# Mutating a minibinder against an HrcA family transcriptional regulator

Target sequence: MGIDPKLLALLDVVIDNYICKGEPVGSKFLHSLEDIEYAPSTLRKYLNVLEKSGMVYQPYNSSGRIPTVQ

Starting minibinder, 93 residues: SFIEAAYEALKEEGGAAAIIEDDDATLVIIARKEGGRVRIDVKILGEDDLIDEEVDDVAEAYKKVRKFMKRNGKFSAEAFYRLKQFFVRFREQ

Here is the predicted structure of the unmutated complex.
Amino acid sequence: MGIDPKLLALLDVVIDNYICKGEPVGSKFLHSLEDIEYAPSTLRKYLNVLEKSGMVYQPYNSSGRIPTVQ
Amino acid sequence: SFIEAAYEALKEEGGAAAIIEDDDATLVIIARKEGGRVRIDVKILGEDDLIDEEVDDVAEAYKKVRKFMKRNGKFSAEAFYRLKQFFVRFREQ
């Protein structure tokens, strides 16, 4: 059917911030955003789910995530 | 012509072009990275309003086109997602 609405909302935040900053987006950065109420450990889990679904990827070891080009 | 400009942008490093077709509107966008700045040429087919500007960076280009589409009011969430994908691709050029 589709991806959990919370994950899609997080993906939208990742995409916007990547476009604007040009840098991989990590869980600590996401946690710093005013409207994000998830702990960094929860954000890491969500980013892993998005990666397994092909929506983002890790460009190098220990980096944050980049949106997958569609 | 606009089509010729789109063709040239697709050939150039740092250039990108796309057509975003939605149910009620079609947006055509051309973006190029020039001298550390970004040039954007954007129009909605059948309408007079357009963007033909040079802006400071990719972030400003994205925000300006997003605002342009929002002011138009005819674009769906899917069209905005396609715009995001265009700018992800453009940033990586």

The target was an HrcA family transcriptional regulator from the Patescibacteria group, possibly a single domain of it. Its site combined a helical stretch (Asp12, Ile15, Asp16 and Tyr18 to Lys21) with loop residues (Gly22, Tyr57 and Ile66 to Gln70), setting acidic side chains beside a largely nonpolar patch. The binder faced it with helix 2 (Ala59, Tyr62, Arg66) and helix 3 (Lys84, Gln85, Phe87, Val88, Arg89, Arg91, Glu92).

Every structure and every verdict on binding here came from computation, not measurement. Each step mutated the parent, meaning the best binder so far, and was compared with it.

## Step 1: p.Ala59Arg and p.Gln85Arg

With p.Ala59Arg and p.Gln85Arg, the design ranked far worse, and no reliable complex was predicted. In the parent, Ala59 in helix 2 lay against target Cys20, while Gln85 in helix 3 touched target Gln70 and hydrogen-bonded to its backbone. A long, charged arginine may have been hard to accommodate at either place, but the pair could not show which mattered.

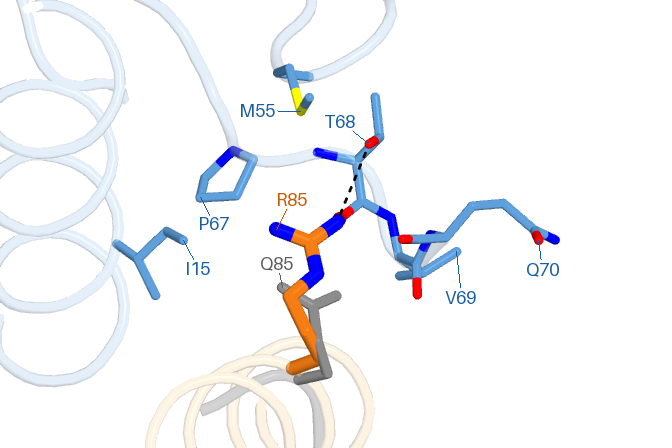
Binder mutation p.Gln85Arg near target Ile15, Val69 and Gln70, with the old side chain gray, the new one orange and target residues blue. Only one of the repeated predictions is pictured each time, with dashes for its possible hydrogen bonds; some don't hold up in repeat predictions, and the text doesn't count them.

## Step 2: p.Val88Asn

The mutation p.Val88Asn sharply decreased predicted affinity. Val88, in helix 3, had nestled among target Tyr18, Ile19 and Pro67, and the variant had no dependable binding pose. Asparagine is close to valine in size, but its amide needs hydrogen-bond partners, which this nonpolar patch probably could not supply.

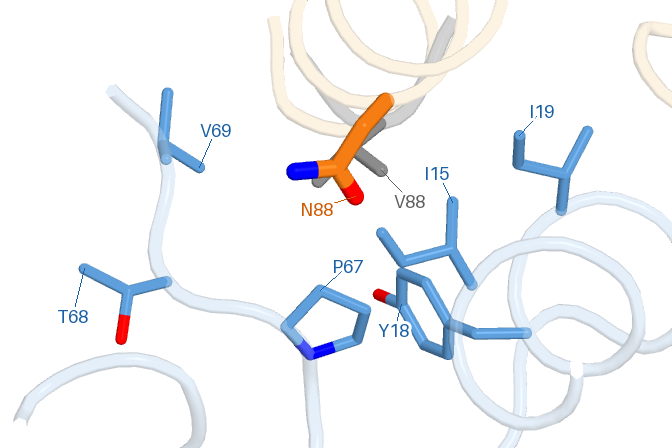
Binder mutation p.Val88Asn with target Tyr18, Ile19 and Pro67.

## Step 3: p.Glu92Asp

After p.Glu92Asp, the design ranked about the same, and the parent stayed. The shorter acid at the end of helix 3 still touched and hydrogen-bonded to target Tyr18. Elsewhere, binder Tyr62 gained packing against target Asp16, while binder Arg91 lost packing against target Ile19. Either side-chain length apparently reached the tyrosine.

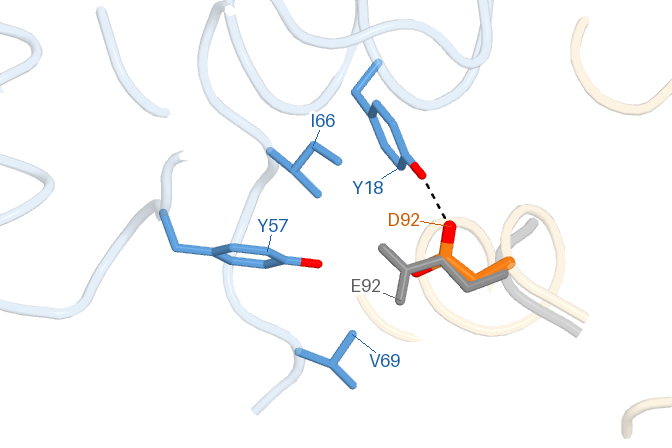
Binder mutation p.Glu92Asp with target Tyr18, Tyr57 and Ile66.

## Step 4: p.Lys84Arg and p.Arg89Glu

Together, p.Lys84Arg and p.Arg89Glu ranked far worse and left the binder's placement uncertain. Binder Lys84 had formed salt bridges with target Asp12 and Asp16 while lying against Ile15 and Ile19. Binder Arg89 had rested on target Val69. One mutation reshaped a positive group and the other reversed a charge, and this step could not separate their effects.

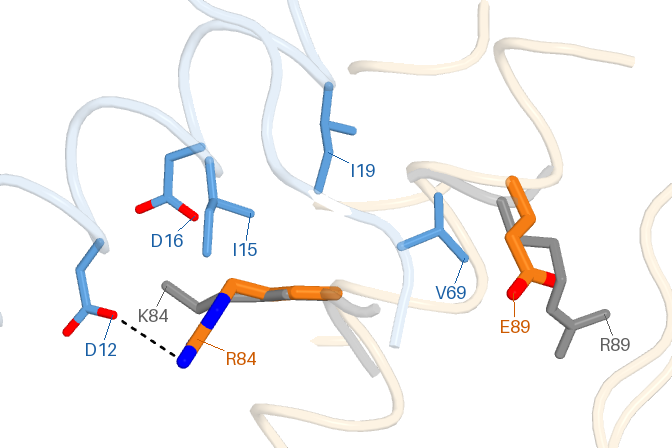
Binder mutations p.Lys84Arg and p.Arg89Glu with target Asp12, Ile15, Asp16, Ile19 and Val69.

## Step 5: p.Lys84Arg

On its own, p.Lys84Arg greatly decreased predicted affinity, again without a trustworthy pose. It was therefore sufficient for a loss like the previous one, although it preserved the charge. Lysine's slim chain and compact amino group presumably fitted between the target's isoleucines and aspartates in a way that arginine's broad guanidinium could not.

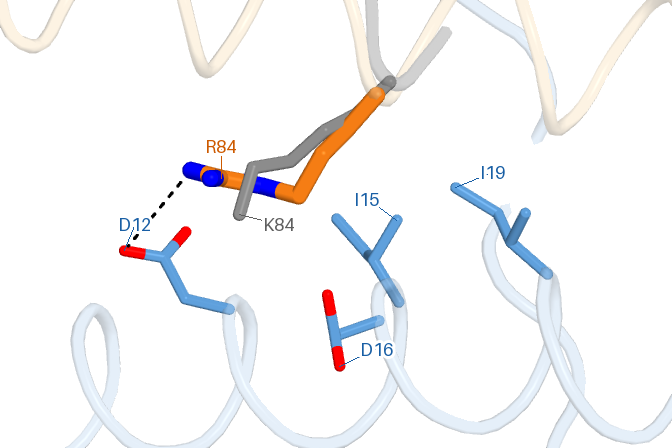
Binder mutation p.Lys84Arg with target Asp12, Ile15, Asp16 and Ile19.

## Step 6: p.Gln85Asn and p.Arg89Lys

The design carrying p.Gln85Asn and p.Arg89Lys ranked worse. Binder Asn85 still touched target Gln70 but lacked the hydrogen bond to its backbone. Binder Lys89 kept arginine's contact with target Val69, which binder Val88 now also reached. Shorter reach at position 85 was a plausible cause, though neither mutation was tested alone.

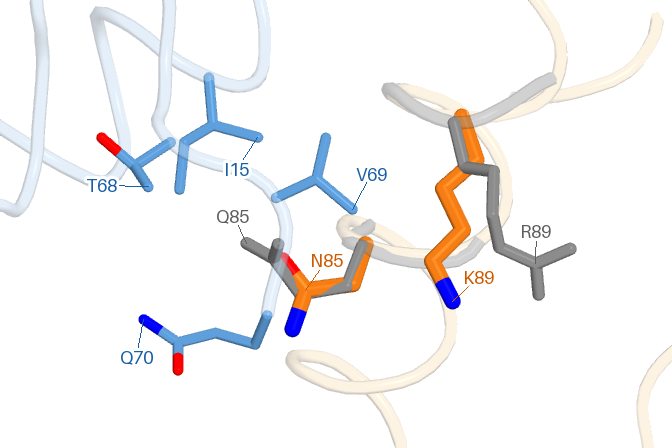
Binder mutations p.Gln85Asn and p.Arg89Lys with target Ile15, Val69 and Gln70.

## Step 7: p.Gln85Met

Predicted affinity increased with p.Gln85Met, and this variant became the parent. Binder Met85 gave up the backbone hydrogen bond to target Gln70 but packed against Ile15 and Val69 as well as Gln70. Binder Val88 also gained contact with target Val69. A long, flexible, nonpolar side chain seemingly suited this surface, and the added packing appeared to outweigh the lost bond.

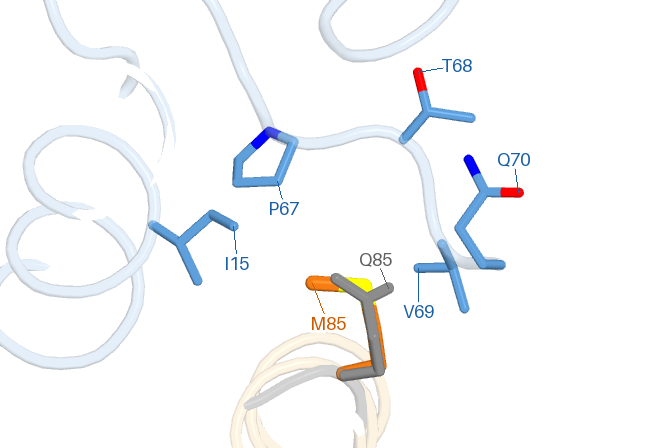
Binder mutation p.Gln85Met with target Ile15, Val69 and Gln70.

## Step 8: p.Ala59Leu

The variant with p.Ala59Leu ranked far worse, and its complex could not be modelled with confidence. Binder Ala59 had met target Cys20 with only a methyl group. Leucine kept the nonpolar character but added bulk, suggesting that helix 2 lay too close to the target here for a larger residue.

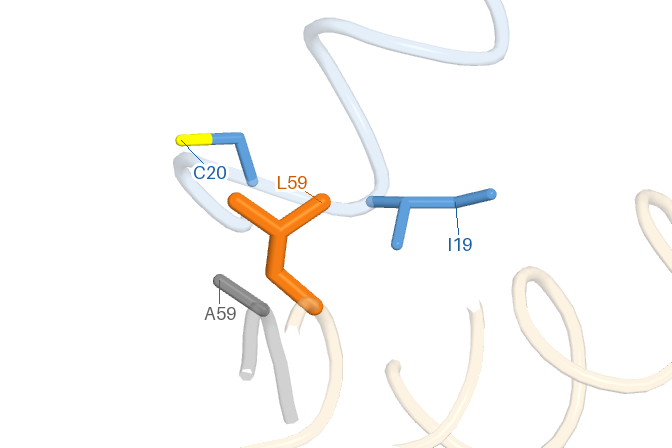
Binder mutation p.Ala59Leu with target Ile19 and Cys20.

## Step 9: p.Asp56Lys and p.Glu92Gln

Combining p.Asp56Lys with p.Glu92Gln increased predicted affinity, so both joined Met85 in the new parent. Binder position 56, in a loop, made no lasting target contact before or after. In the outgoing parent, Glu92 had only hydrogen-bonded to target Tyr18, whereas Gln92 also packed against it.

Both mutations made the binder more positive, which might have suited a site bearing aspartates. The gain could not be assigned to either one.

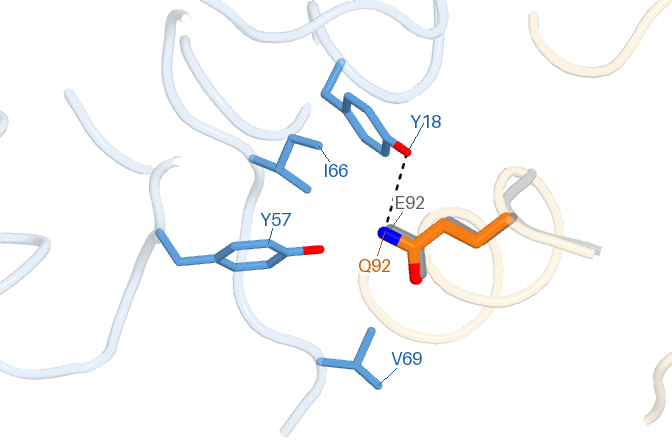
Binder mutation p.Glu92Gln with target Tyr18, Tyr57 and Ile66.

## Step 10: p.Arg89Ile

Predicted affinity was essentially unchanged by p.Arg89Ile, which was not kept. Isoleucine lay against target Val69 as arginine had. This helix 3 contact apparently needed only some hydrocarbon surface, which arginine's stem already provided, and the charge seemed dispensable.

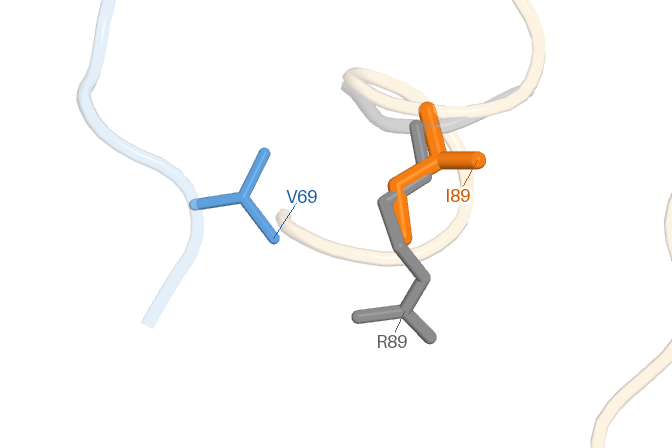
Binder mutation p.Arg89Ile with target Val69.

## Step 11: p.Phe87Leu

With p.Phe87Leu, the design ranked worse. Leucine still touched target Ile19, but contacts shifted around it. Binder Arg66 lost its salt bridge to target Asp16, binder Tyr62 stopped packing against that aspartate, and binder Gln92 lost its hydrogen bond to target Tyr18. Binder Arg91 gained a bond to the target's Tyr18 backbone and packing against Ile19. The larger aromatic ring may have helped hold both helices in position.

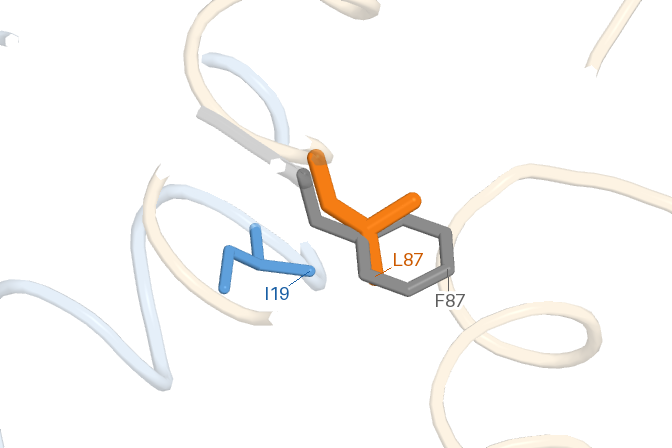
Binder mutation p.Phe87Leu with target Ile19.

## Step 12: p.Lys84Leu

A large decrease in predicted affinity followed p.Lys84Leu, and no convincing pose emerged. In this parent, Lys84 touched target Ile15 and formed a salt bridge with Asp16. Leucine offered nonpolar surface but nothing to pair with the acid. Taken with the arginine result, this suggested that the position needed both lysine's charge and its shape.

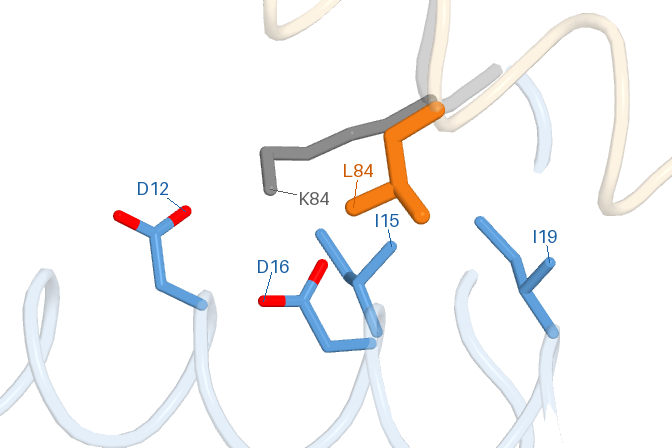
Binder mutation p.Lys84Leu, overlaid on the parent's pose, with target Asp12, Ile15, Asp16 and Ile19.

## Step 13: p.Arg89Met and p.Arg91Tyr

The pair p.Arg89Met and p.Arg91Tyr ranked far worse, with no reliable docking arrangement. Binder Arg89 had touched target Val69. Binder Arg91 had lain against target Tyr18 and Gly22 and hydrogen-bonded to the backbone of Ile19 and Cys20, where the target helix ended.

Exposed carbonyls at a helix end suit a flexible, positive donor, a role tyrosine fills poorly. Since position 89 had tolerated isoleucine, Tyr91 was the likelier cause, but it was not isolated.

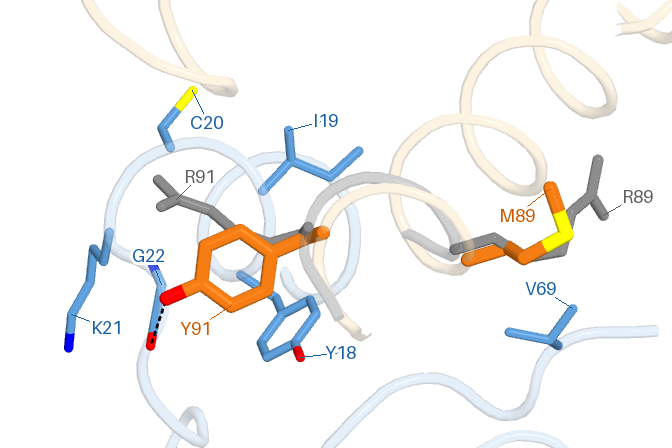
Binder mutations p.Arg89Met and p.Arg91Tyr with target Tyr18, Ile19, Cys20, Gly22 and Val69.

## Step 14: p.Tyr81Leu

Predicted affinity decreased steeply with p.Tyr81Leu. Binder Tyr81, in helix 3, had only grazed target Ile15 and Gln70, and leucine still brushed Ile15. Such marginal contacts did not explain so large a loss. The ring might have supported the binder's own structure or neighboring side chains.

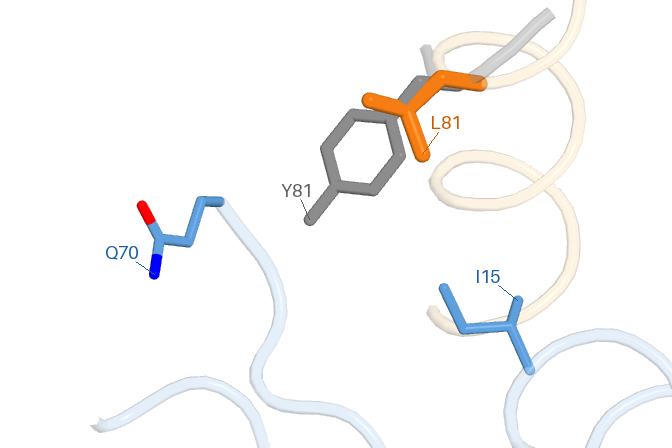
Binder mutation p.Tyr81Leu with target Ile15 and Gln70.

## Step 15: p.Glu47Asp

The p.Glu47Asp variant ranked level with the parent and was not adopted. Neither acid in this binder loop made a persistent target contact, although binder Arg91 picked up packing against target Ile19. Little change was unsurprising for a conservative swap away from the site.

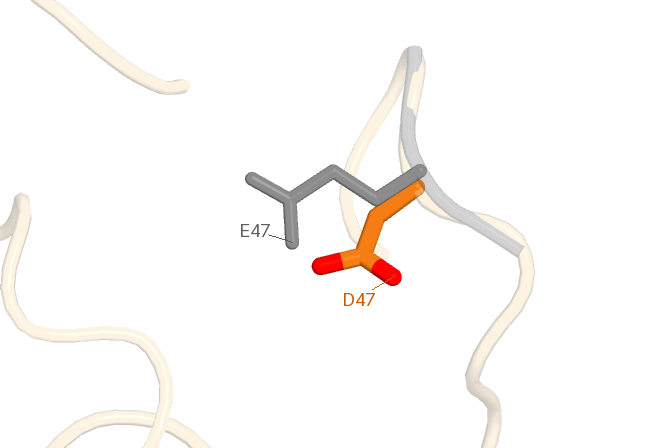
Binder mutation p.Glu47Asp, with no target residue near enough to draw.

## Step 16: p.Ala77Pro

Introducing p.Ala77Pro left predicted affinity about where it was, and the parent was retained. Binder position 77 had no stable contact with the target as either residue. Proline often disrupts helices, but it may have been tolerated here because it lay early in helix 3, where its missing backbone NH would matter less.

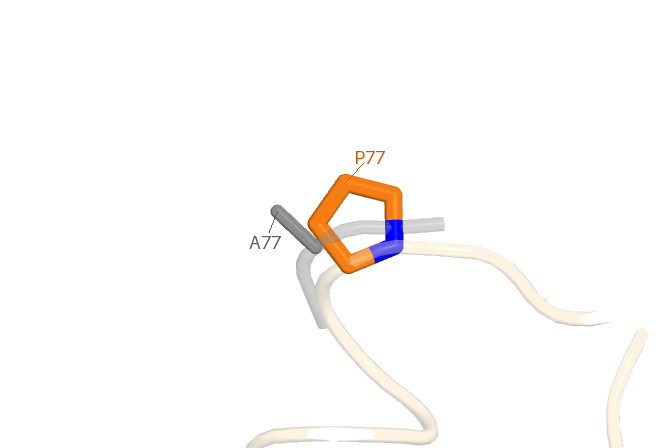
Binder mutation p.Ala77Pro, with no target residue within drawing range.

## Step 17: p.Tyr62Asn

The design ranked far worse after p.Tyr62Asn. Tyr62, in helix 2, had hydrogen-bonded to target Asp16 and packed against both Asp16 and Ile19, whereas asparagine kept only the Ile19 contact. The salt bridge from binder Arg66 to target Asp16 also disappeared, as did the hydrogen bond from binder Gln92 to target Tyr18. Asparagine was probably too short to replace a ring that covered the isoleucine while carrying a hydroxyl to the acid.

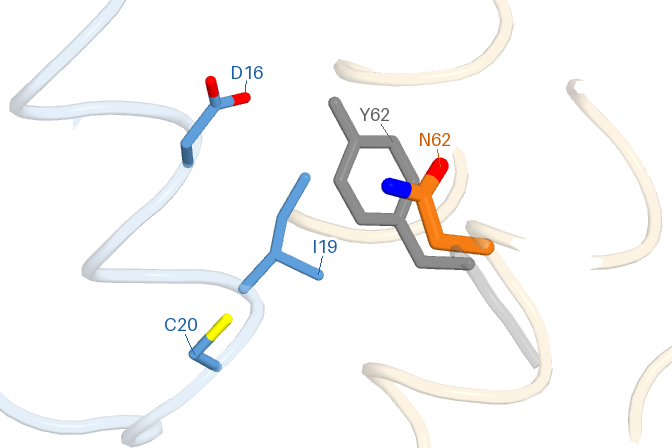
Binder mutation p.Tyr62Asn with target Asp16, Ile19 and Cys20.

## Step 18: p.Arg89Tyr

With p.Arg89Tyr, the ranking held roughly steady, so Arg89 stayed. Tyrosine maintained the contact with target Val69. Binder Arg91 gained packing against target Ile19, while binder Tyr62 and Gln92 lost packing against target Asp16 and Tyr18, respectively. Having accepted charged, branched and aromatic residues, position 89 looked permissive.

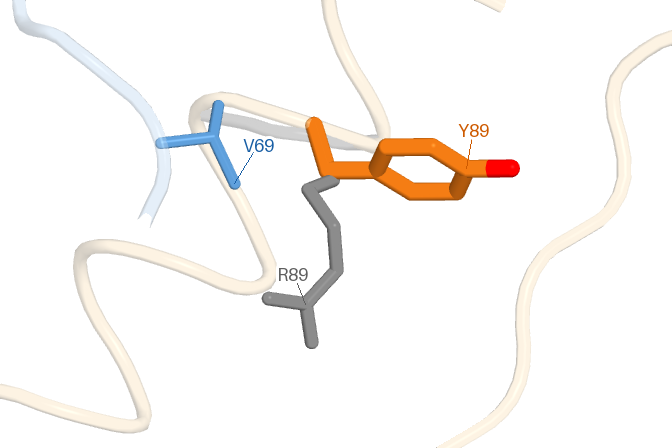
Binder mutation p.Arg89Tyr with target Val69.

## Step 19: p.Ala59Phe and p.Arg91Lys

Pairing p.Ala59Phe with p.Arg91Lys greatly decreased predicted affinity. Binder Phe59 touched target Ile19 in addition to Cys20. Binder Lys91 preserved arginine's backbone hydrogen bonds to target Ile19 and Cys20 and its packing against Tyr18 and Gly22, and added packing against Ile19.

The contacts thus did not explain the loss. Crowding at position 59 would have agreed with the leucine result, but a contribution from Lys91 could not be excluded.

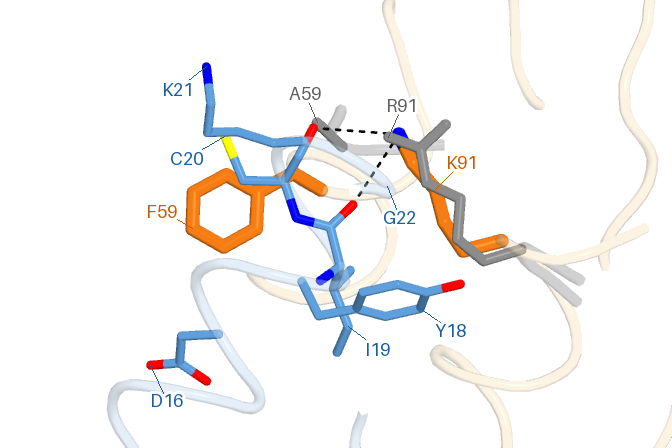
Binder mutations p.Ala59Phe and p.Arg91Lys with target Tyr18, Ile19, Cys20 and Gly22.

## The resulting design

The best design overall came from step 9 and carried p.Asp56Lys, p.Gln85Met and p.Glu92Gln. It ranked far better than the starting binder, and its interface was predicted with confidence.

Final sequence: SFIEAAYEALKEEGGAAAIIEDDDATLVIIARKEGGRVRIDVKILGEDDLIDEEVKDVAEAYKKVRKFMKRNGKFSAEAFYRLKMFFVRFRQQ

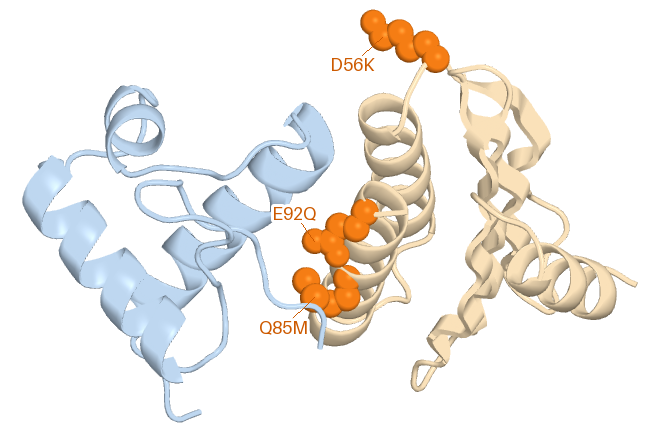
The whole final complex, with the target pale blue, the binder pale orange and side chains that differ from the start as orange spheres.

## What this target wants from a binder

The predictions favored nonpolar packing from helix 3 across the target's Ile15, Tyr18, Ile19, Pro67 and Val69. That meant valine at binder position 88, aromatic phenylalanine at 87 and flexible methionine at 85. Binder Tyr81 was also preferred to leucine, for reasons its contacts left unclear.

Around target Asp16, they favored binder Lys84 and Arg66 as salt-bridge partners and Tyr62 as a hydrogen-bond donor, although Arg66 itself was never mutated. At the end of the target helix, the best design used binder Arg91 to bond to the backbone and Gln92 to engage Tyr18. Support for Arg91, Gln92 and Lys56 came only from paired mutations.

Binder position 89 accepted varied side chains against target Val69, and the swaps at 47 and 77 made little difference. The predictions argued against anything bulkier than alanine at binder position 59 opposite target Cys20, a polar amide at 88, smaller replacements for the rings at 62, 81 and 87, and exchanging Lys84, even for arginine.